# Reading an antibody interface, mutation by mutation

The target is a bacterial nucleotidyltransferase domain-containing protein: MRDIDPELLNEAVRRIVQAMEPEQILLFGSRVWGQPTADSDIDLLIALNDASNQPTYRRAREAYRSLRGLALPIEIVVRTRNELMRAAQNSHSFERQALEHGQRLHG

The starting binder is an antibody Fv: VH: QVQLVQSGAEVKKPGASVKVSCKASGYISPFDEIHWVRQAPGQGLEWMGRILLGSDITKYAPRLQDRVTMTRDTSTSTVYMELSSLRSEDTAVYYCARQEFENGLDYWGQGTTVTVSS VL: DVVMTQSPLSLPVTLGQPASISCKSSQSLLGFLGSNQLHWFQQRPGQSPRRLIYKASNRYSGVPDRFSGSGSGTDFTLKISRVEAEDVGVYYCMQSTQDQLTFGQGTRLEIK

Computed backbone of the complex, before any changes:
């Protein structure tokens, strides 16, 4: 089955929101605009406000930690609002693709 | 609260262009989207496109993409919709609306009447 | 494109009686989180559309509880339990599953 289990995805979003209070969560990548398989990653872009005081790599670890035990192949990218908007100025960036074509899951 | 205030009515001739503004006030996120929806007299709602406020990312209805341009001015919190090569069937009320965080259109402007007549 | 079909297109109702409006989509409106990406709007005479219901069944703040939404997948219903004079207008459903938003044709509610 290529479809994502909505109950598991909903739980993932809930855990991320509880752990990080993001401004937005976007689903991007092959699940939105590609031809996914059952093994395809679930790519999530997490947007935080600019007041975040942690480096981006620590934010991703926090997100992954919150998802322990979920049986979904989730890949996490975390950006602050300004990082995301600056990266989106590049027409080829995945951030622009996520903003333009991604599916909003929260925020 | 969020308010969307649009520019005033326009009368245009066929072949001309019109540019309608939509000024947002209140709490506005760069992740918010402004959508444009038009309504011909006695008809239903037709989606025209949208623009993200934090960037120049746009999406247009395929029927209109050759004639519509949406832009923003972040310094004034204003979005513009320009429709070129106007025809009589473009006579309509043009609305801007903000996309609510749960994928609804939660705030609507008051509408701008554009009349295209020879 | 996702086609949205409303019925009836014209709905005369006696004051105080219930009203029911159907909206059907050409494809499922279930999103990745299992919620229905279907929204309802009211347009009173001479006014802009206004929000009523989001994600099939959730009332926006300030919307009277006589309005309720239900349905899933491709079949949705807006109900008004007791129609009041201020409810006169046109009601639209809209889907948001795609990059494009599409609306139903509208249902004009009138007091007979």
């Amino acid at each position: 089955m290529r479809d994502i289990d909505p109950e598991l995805l909903n739980e993932a979003v809930r855990r991320i929101v509880q752990a990080m209070e993001p401004e937005q969560i976007l689903l991007f990548g092959s699940r939105v605009w590609g031809q996914p398989t059952a093994d395809s990653d679930i790519d999530l872009l997490i947007a935080l406000n600019d007041a975040s005081n942690q480096p981006t790599y620590r934010r991703a670890r926090e997100a992954y930690r919150s998802l322990r035990g979920l049986a979904l192949p989730i890949e996490i990218v975390v950006r602050t609002r300004n990082e995301l908007m600056r990266a989106a100025q590049n027409s080829h960036s995945f951030e622009r693709q996520a903003l333009e074509h991604g599916q909003r899951l929260h925020g | 609260q969020v308010q969307l205030v649009q520019s005033g009515a326009e009368v245009k001739k066929p072949g001309a262009s019109v540019k309608v503004s939509c000024k947002a006030s209140g709490y506005i996120s760069p992740f918010d989207e402004i959508h444009w929806v038009r309504q011909a007299p006695g008809q239903g709602l037709e989606w025209m496109g949208r623009i993200l406020l934090g960037s120049d990312i746009t999406k247009y209805a395929p029927r209109l993409q050759d004639r519509v341009t949406m832009t923003r001015d972040t310094s004034t919190s204003t979005v513009y919709m320009e429709l070129s090569s106007l025809r009589s069937e473009d006579t309509a009320v043009y609305y801007c609306a903000r996309q609510e965080f749960e994928n609804g259109l939660d705030y609507w402007g008051q509408g701008t009447t554009v009349t295209v007549s020879s | 494109d996702v086609v949205m079909t409303q019925s009836p297109l014209s709905l005369p109702v006696t004051l105080g009686q219930p009203a029911s409006i159907s909206c059907k989509s050409s494809q499922s409106l279930l999103g990745f989180l299992g919620s229905n990406q279907l929204h309802w709007f009211q347009q009173r005479p001479g006014q802009s559309p206004r929000r009523l219901i989001y994600k099939a069944s959730n009332r926006y703040s300030g919307v009277p509880d006589r309005f309720s939404g239900s349905g899933s997948g491709t079949d949705f219903t807006l109900k008004i339990s007791r129609v009041e004079a201020e409810d006169v207008g046109v009601y639209y459903c809209m889907q948001s599953t795609q990059d494009q938003l599409t609306f139903g044709q509208g249902t004009r509610l009138e007091i007979k």

HC and LC mark the binder's heavy and light chains, numbered sequentially along each chain. At the site, HC Phe31 lies among target Ala47, Leu84, Met85 and their neighbors, while CDR-H2 meets target Arg96, Leu99 and Glu100. CDR-H3 sits by the target's C-terminus, and CDR-L1 reaches target Ile4, Leu9, Leu27 and Leu105.

All structures here are computed, so read each binding effect as a prediction rather than a measurement. Each variant is compared with the parent sequence, meaning the best design so far.

## 1. HC Ile57 to Asp

Problem: Would the HC Ile57 to Asp variant be a stronger or weaker candidate for binding?

Solution: Far weaker, by prediction. In CDR-H2, isoleucine rests against target Arg96, Leu99 and Glu100; with aspartate, the binder cannot be placed reliably. A carboxylate probably suits neither the greasy leucine nor the acidic glutamate.

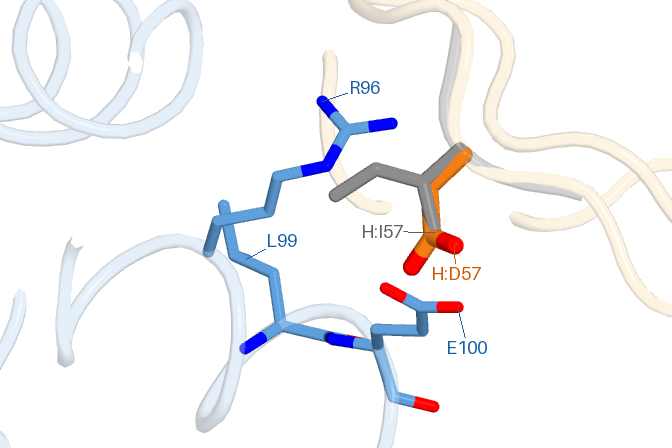
HC Ile57 to Asp overlaid on the parent pose, with the old side chain gray, the new one orange, and target Arg96, Leu99 and Glu100 blue. Only one of the repeated predictions is pictured each time, with dashes for its possible hydrogen bonds; some don't hold up in repeat predictions, and the text doesn't count them.

## 2. HC Gly54 to Trp

Problem: How would you describe the impact of HC Gly54 to Trp on binding?

Solution: Strongly negative, the modeling suggests. This CDR-H2 glycine only grazes target Met85, and the variant has no dependable bound arrangement. The large indole may not fit, or the loop may need glycine's backbone freedom.

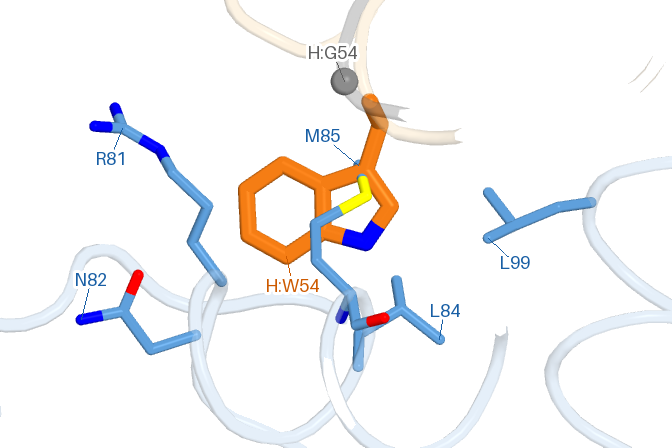
HC Gly54 to Trp overlaid on the parent pose, near target Arg81, Leu84 and Met85.

## 3. HC Phe101 to Gly

Problem: True or false: HC Phe101 to Gly would cost some binding.

Solution: False; predicted binding improves, and the mutation joins the parent sequence. The CDR-H3 phenylalanine leans on target Gly107, whereas glycine makes a backbone hydrogen bond to target Arg104. Shedding the ring may let the loop settle where that bond can form.

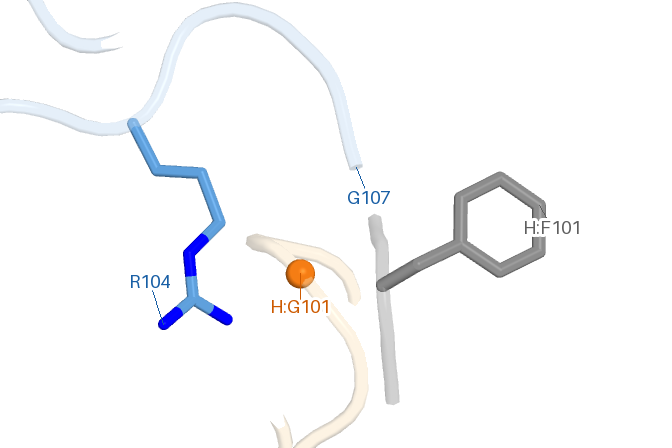
HC Phe101 to Gly, with target Arg104 and Gly107.

## 4. LC Phe32 to Glu

Problem: Would LC Phe32 to Glu make a stronger or weaker candidate?

Solution: Much weaker, as computed. The CDR-L1 ring touches target Ile4, Leu27, Arg31, Val32 and Gln103, but glutamate yields no convincing complex. Burying a charge against this largely nonpolar patch is probably costly.

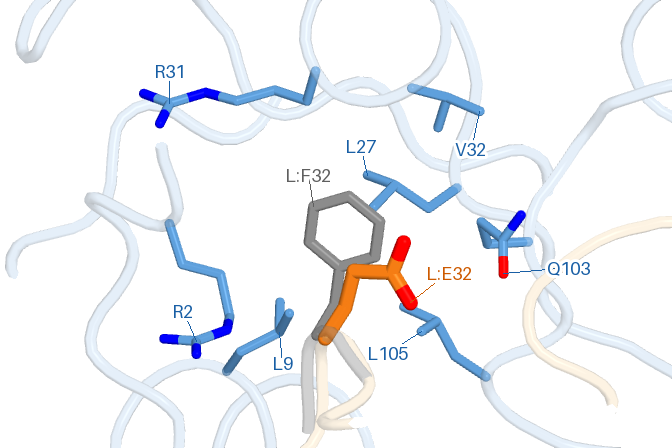
LC Phe32 to Glu overlaid on the parent pose, near target Leu27, Arg31, Val32 and Gln103.

## 5. HC Leu52 to Ile

Problem: What impact would HC Leu52 to Ile have on binding?

Solution: Negligible, by prediction, so the parent sequence keeps leucine. Both isomers contact target Leu99 from CDR-H2, and their similar size and hydrophobicity seem to matter more than where they branch.

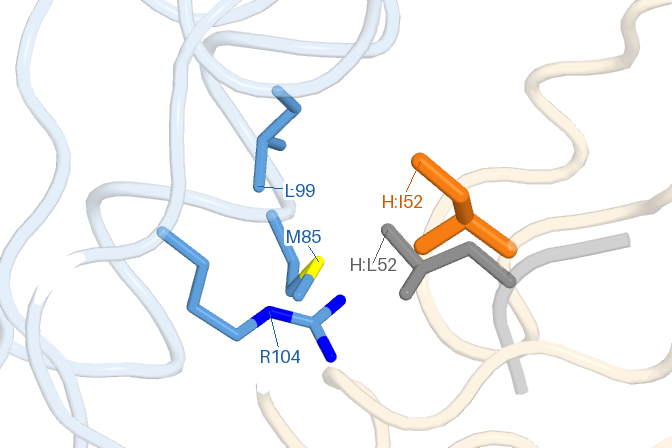
HC Leu52 to Ile, with target Met85, Leu99 and Arg104.

## 6. LC Phe32 to Leu

Problem: True or false: LC Phe32 to Leu would weaken binding.

Solution: False; modeled binding is about the same, and phenylalanine stays. Leucine keeps target Gln103 and trades the ring's other partners for target Met1 and Leu105. LC Leu33 gains target Val13, while hydrogen bonds from LC Leu33 to target Asn10 and HC Arg50 to target Glu100 disappear. The new nonpolar contacts may offset those losses.

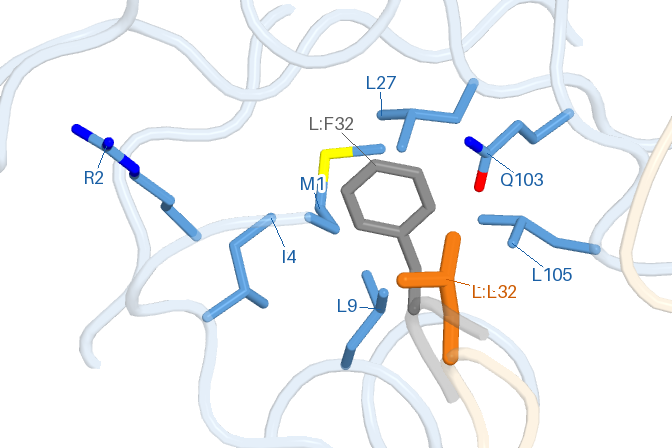
LC Phe32 to Leu, with target Met1, Ile4, Leu27, Gln103 and Leu105.

## 7. HC Ser55 to Val

Problem: Would the HC Ser55 to Val variant bind more strongly or more weakly?

Solution: More strongly, the modeling suggests, and valine is carried forward. Serine only brushes target Met85, while valine nestles against target Met85, Ala88 and Gln89. Its CDR-H2 neighbor, HC Asp56, adds a backbone hydrogen bond to target Arg96. Valine's methyl groups likely cover this helical surface better than a hydroxyl does.

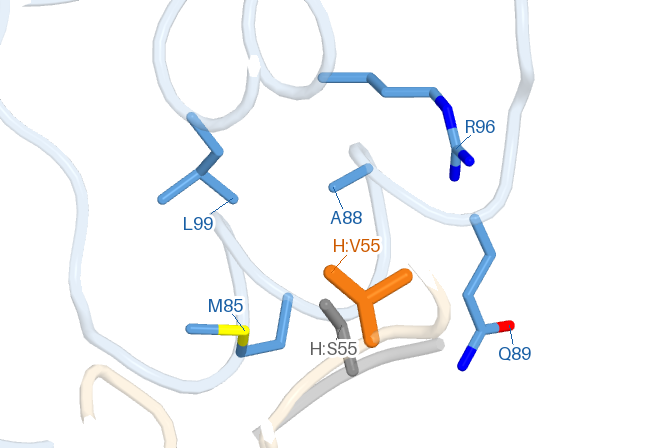
HC Ser55 to Val, with target Met85, Ala88, Gln89 and Arg96.

## 8. LC Gly31 to Asp

Problem: How would you describe the effect of LC Gly31 to Asp?

Solution: Negligible, as computed, so glycine remains. This CDR-L1 position goes from having no consistent partner to touching target Gln103. An added contact need not help, perhaps because a polar side chain at the rim is equally comfortable in water.

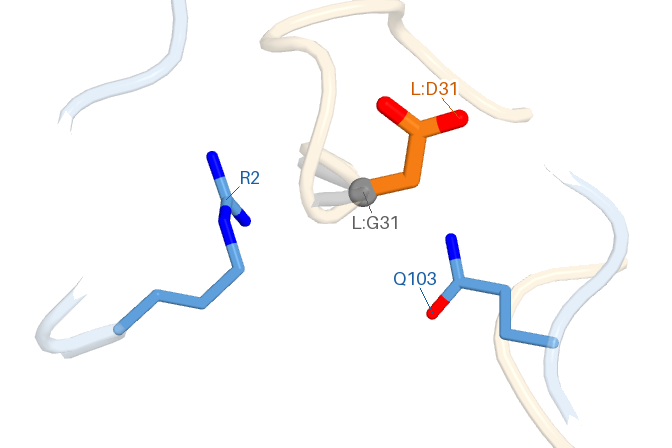
LC Gly31 to Asp, with target Arg2 and Gln103.

## 9. LC Leu33 to Asp

Problem: True or false: LC Leu33 to Asp would cost the binder some grip.

Solution: True; the predicted loss is large. Aspartate keeps the backbone hydrogen bond to target Asn10 but gives up leucine's packing against target Leu9, Asn10 and Leu105. HC Ile57 also loses target Leu99. The hydrogen bond apparently cannot make up for the missing hydrophobic cover.

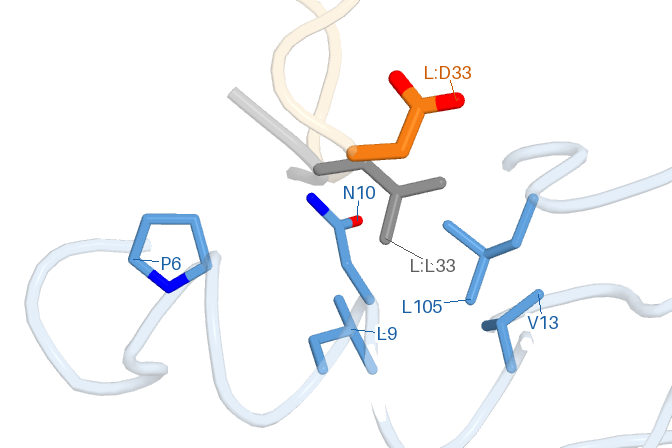
LC Leu33 to Asp, with target Leu9, Asn10 and Leu105.

## 10. HC Glu102 to Asp

Problem: Would HC Glu102 to Asp give a stronger or weaker candidate?

Solution: Neither; the predictions are about equivalent, and glutamate stays. From CDR-H3, glutamate lies against target Arg104, while the shorter aspartate only skims target Arg104 and Gly107. Close packing here seems dispensable, at least when the charge is preserved.

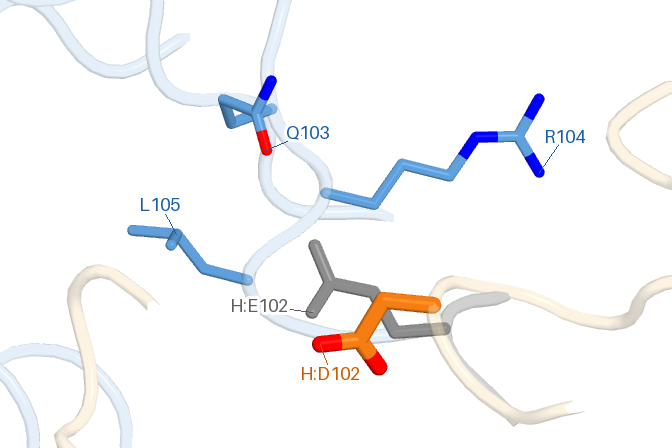
HC Glu102 to Asp, with target Gln103, Arg104 and Leu105.

## 11. HC Glu100 to Asn

Problem: How would HC Glu100 to Asn affect binding?

Solution: Positively, by prediction, and asparagine enters the parent sequence. This CDR-H3 position exchanges a marginal contact with target Gly107 for one with target Arg104. The contacts do not explain the gain.

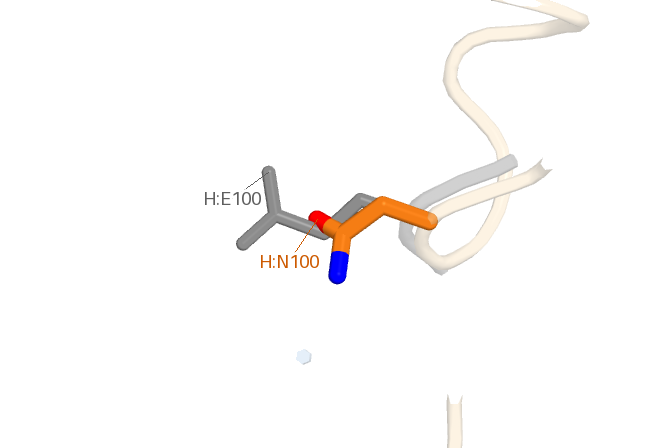
HC Glu100 to Asn, with no target residue close enough to draw.

## 12. HC Ile57 to Asn

Problem: True or false: HC Ile57 to Asn would reduce binding.

Solution: True; computed binding falls sharply. Isoleucine spans target Arg96, Leu99 and Glu100, whereas asparagine leaves the binder's placement uncertain. Since neutral asparagine fails as aspartate does, lost hydrophobic packing is a likelier explanation than charge alone.

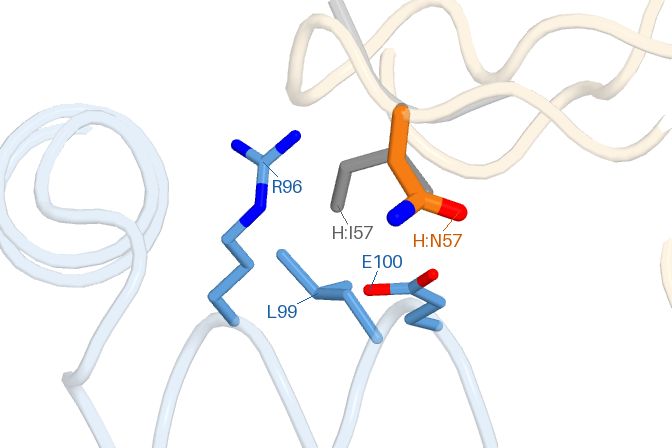
HC Ile57 to Asn overlaid on the parent pose, near target Arg96, Leu99 and Glu100.

## 13. LC Phe32 to Asp

Problem: Would the LC Phe32 to Asp variant be stronger or weaker?

Solution: Far weaker, as modeled. Contacts with target Ile4, Leu27 and Gln103 give way to target Leu105. LC Leu33 gains target Val13 and loses its hydrogen bond to target Asn10. The tolerated leucine variant shares those neighboring shifts, so the acid itself is the likelier cause.

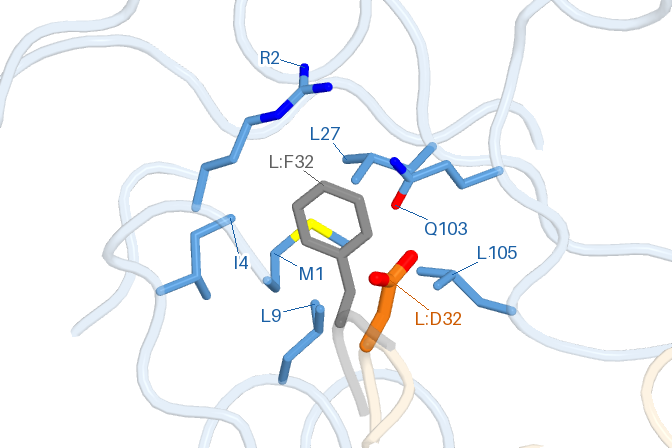
LC Phe32 to Asp, with target Ile4, Leu27, Gln103 and Leu105.

## 14. HC Leu52 to Tyr

Problem: How would you describe the impact of HC Leu52 to Tyr?

Solution: Negative, by prediction. Tyrosine preserves leucine's contact with target Leu99 and adds a hydrogen bond to that residue's backbone, but HC Phe31 loses target Glu23 and Ala47. The bulkier ring may nudge HC Phe31 from its seat, outweighing the new bond.

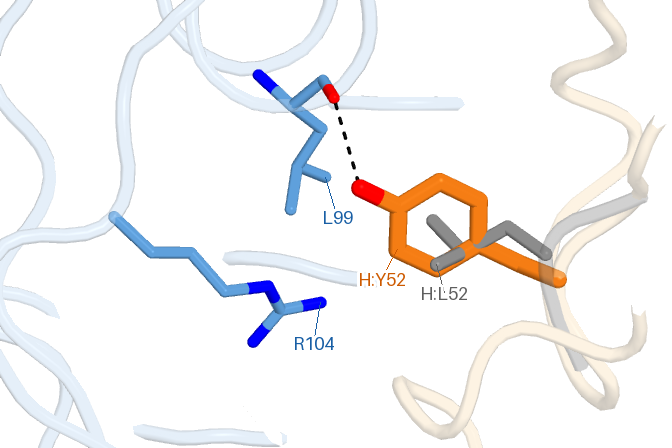
HC Leu52 to Tyr, with target Leu99 and Arg104.

## 15. LC Phe32 to Leu

Problem: True or false: LC Phe32 to Leu would cost binding now that the parent sequence carries HC Val55 and Asn100.

Solution: False; predicted binding is retained, and phenylalanine again stays. Leucine keeps target Gln103 and swaps target Ile4 and Leu27 for Leu105, while LC Leu33 loses its hydrogen bond to target Asn10. Hydrophobicity appears to matter more here than aromaticity.

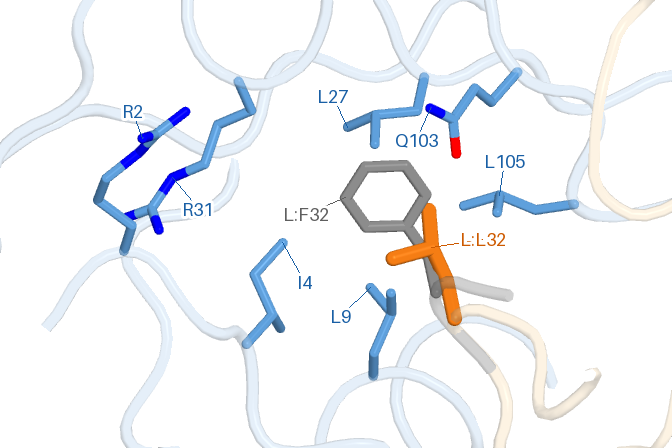
LC Phe32 to Leu, with target Ile4, Leu27, Gln103 and Leu105.

## 16. HC Phe31 to Ile

Problem: Would HC Phe31 to Ile make a stronger or weaker candidate?

Solution: Much weaker, the modeling suggests. This CDR-H1 phenylalanine sits among target Glu23, Gln24, Ala47, Arg81, Leu84, Met85 and Leu99, with a backbone hydrogen bond to target Arg104. With isoleucine, no trustworthy complex emerges. A smaller, branched side chain probably cannot fill the ring's space, however hydrophobic it is.

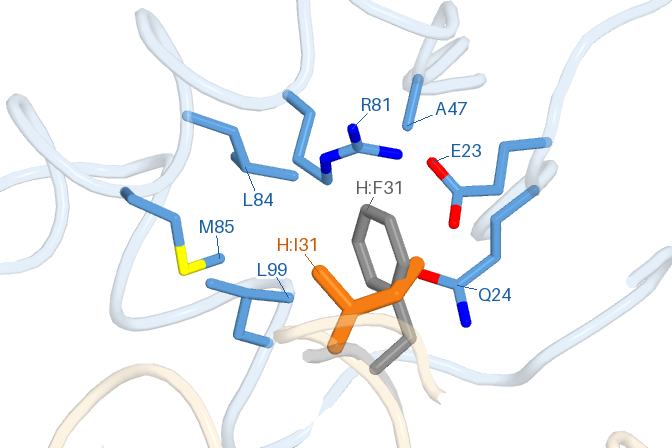
HC Phe31 to Ile overlaid on the parent pose, near target Glu23, Ala47, Leu84, Met85 and Leu99.

## What this target wants

The best design overall is: VH: QVQLVQSGAEVKKPGASVKVSCKASGYISPFDEIHWVRQAPGQGLEWMGRILLGVDITKYAPRLQDRVTMTRDTSTSTVYMELSSLRSEDTAVYYCARQNGENGLDYWGQGTTVTVSS VL: DVVMTQSPLSLPVTLGQPASISCKSSQSLLGFLGSNQLHWFQQRPGQSPRRLIYKASNRYSGVPDRFSGSGSGTDFTLKISRVEAEDVGVYYCMQSTQDQLTFGQGTRLEIK

It carries HC Ser55 to Val, HC Glu100 to Asn and HC Phe101 to Gly. Its predicted binding is far better than the starting binder's, with moderate confidence in the modeled interface.

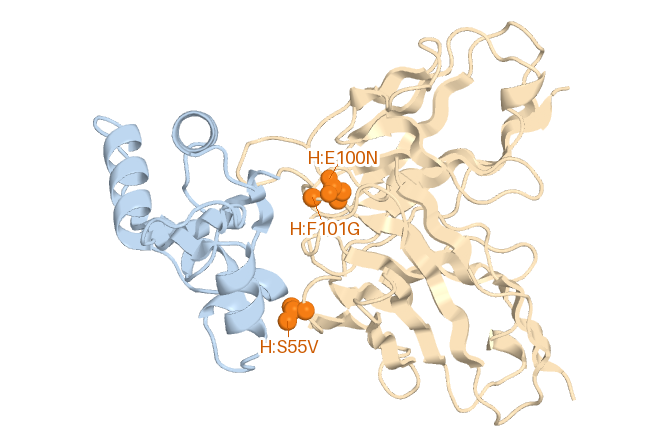
The final complex, with the target pale blue, the binder pale orange and side chains that differ from the start as orange spheres.

The predictions favor hydrophobic contact from both chains. On the heavy chain, that means phenylalanine at HC 31, isoleucine at HC 57 and leucine or isoleucine at HC 52, all around target Leu99, plus valine at HC 55 beside target Met85 and Ala88. On the light chain, it means phenylalanine or leucine at LC 32 and leucine at LC 33. In CDR-H3, they prefer asparagine at HC 100 and glycine at HC 101.

They disfavor acids at LC 32 and LC 33, short polar side chains at HC 57, tryptophan at HC 54, tyrosine at HC 52, and isoleucine in place of the ring at HC 31.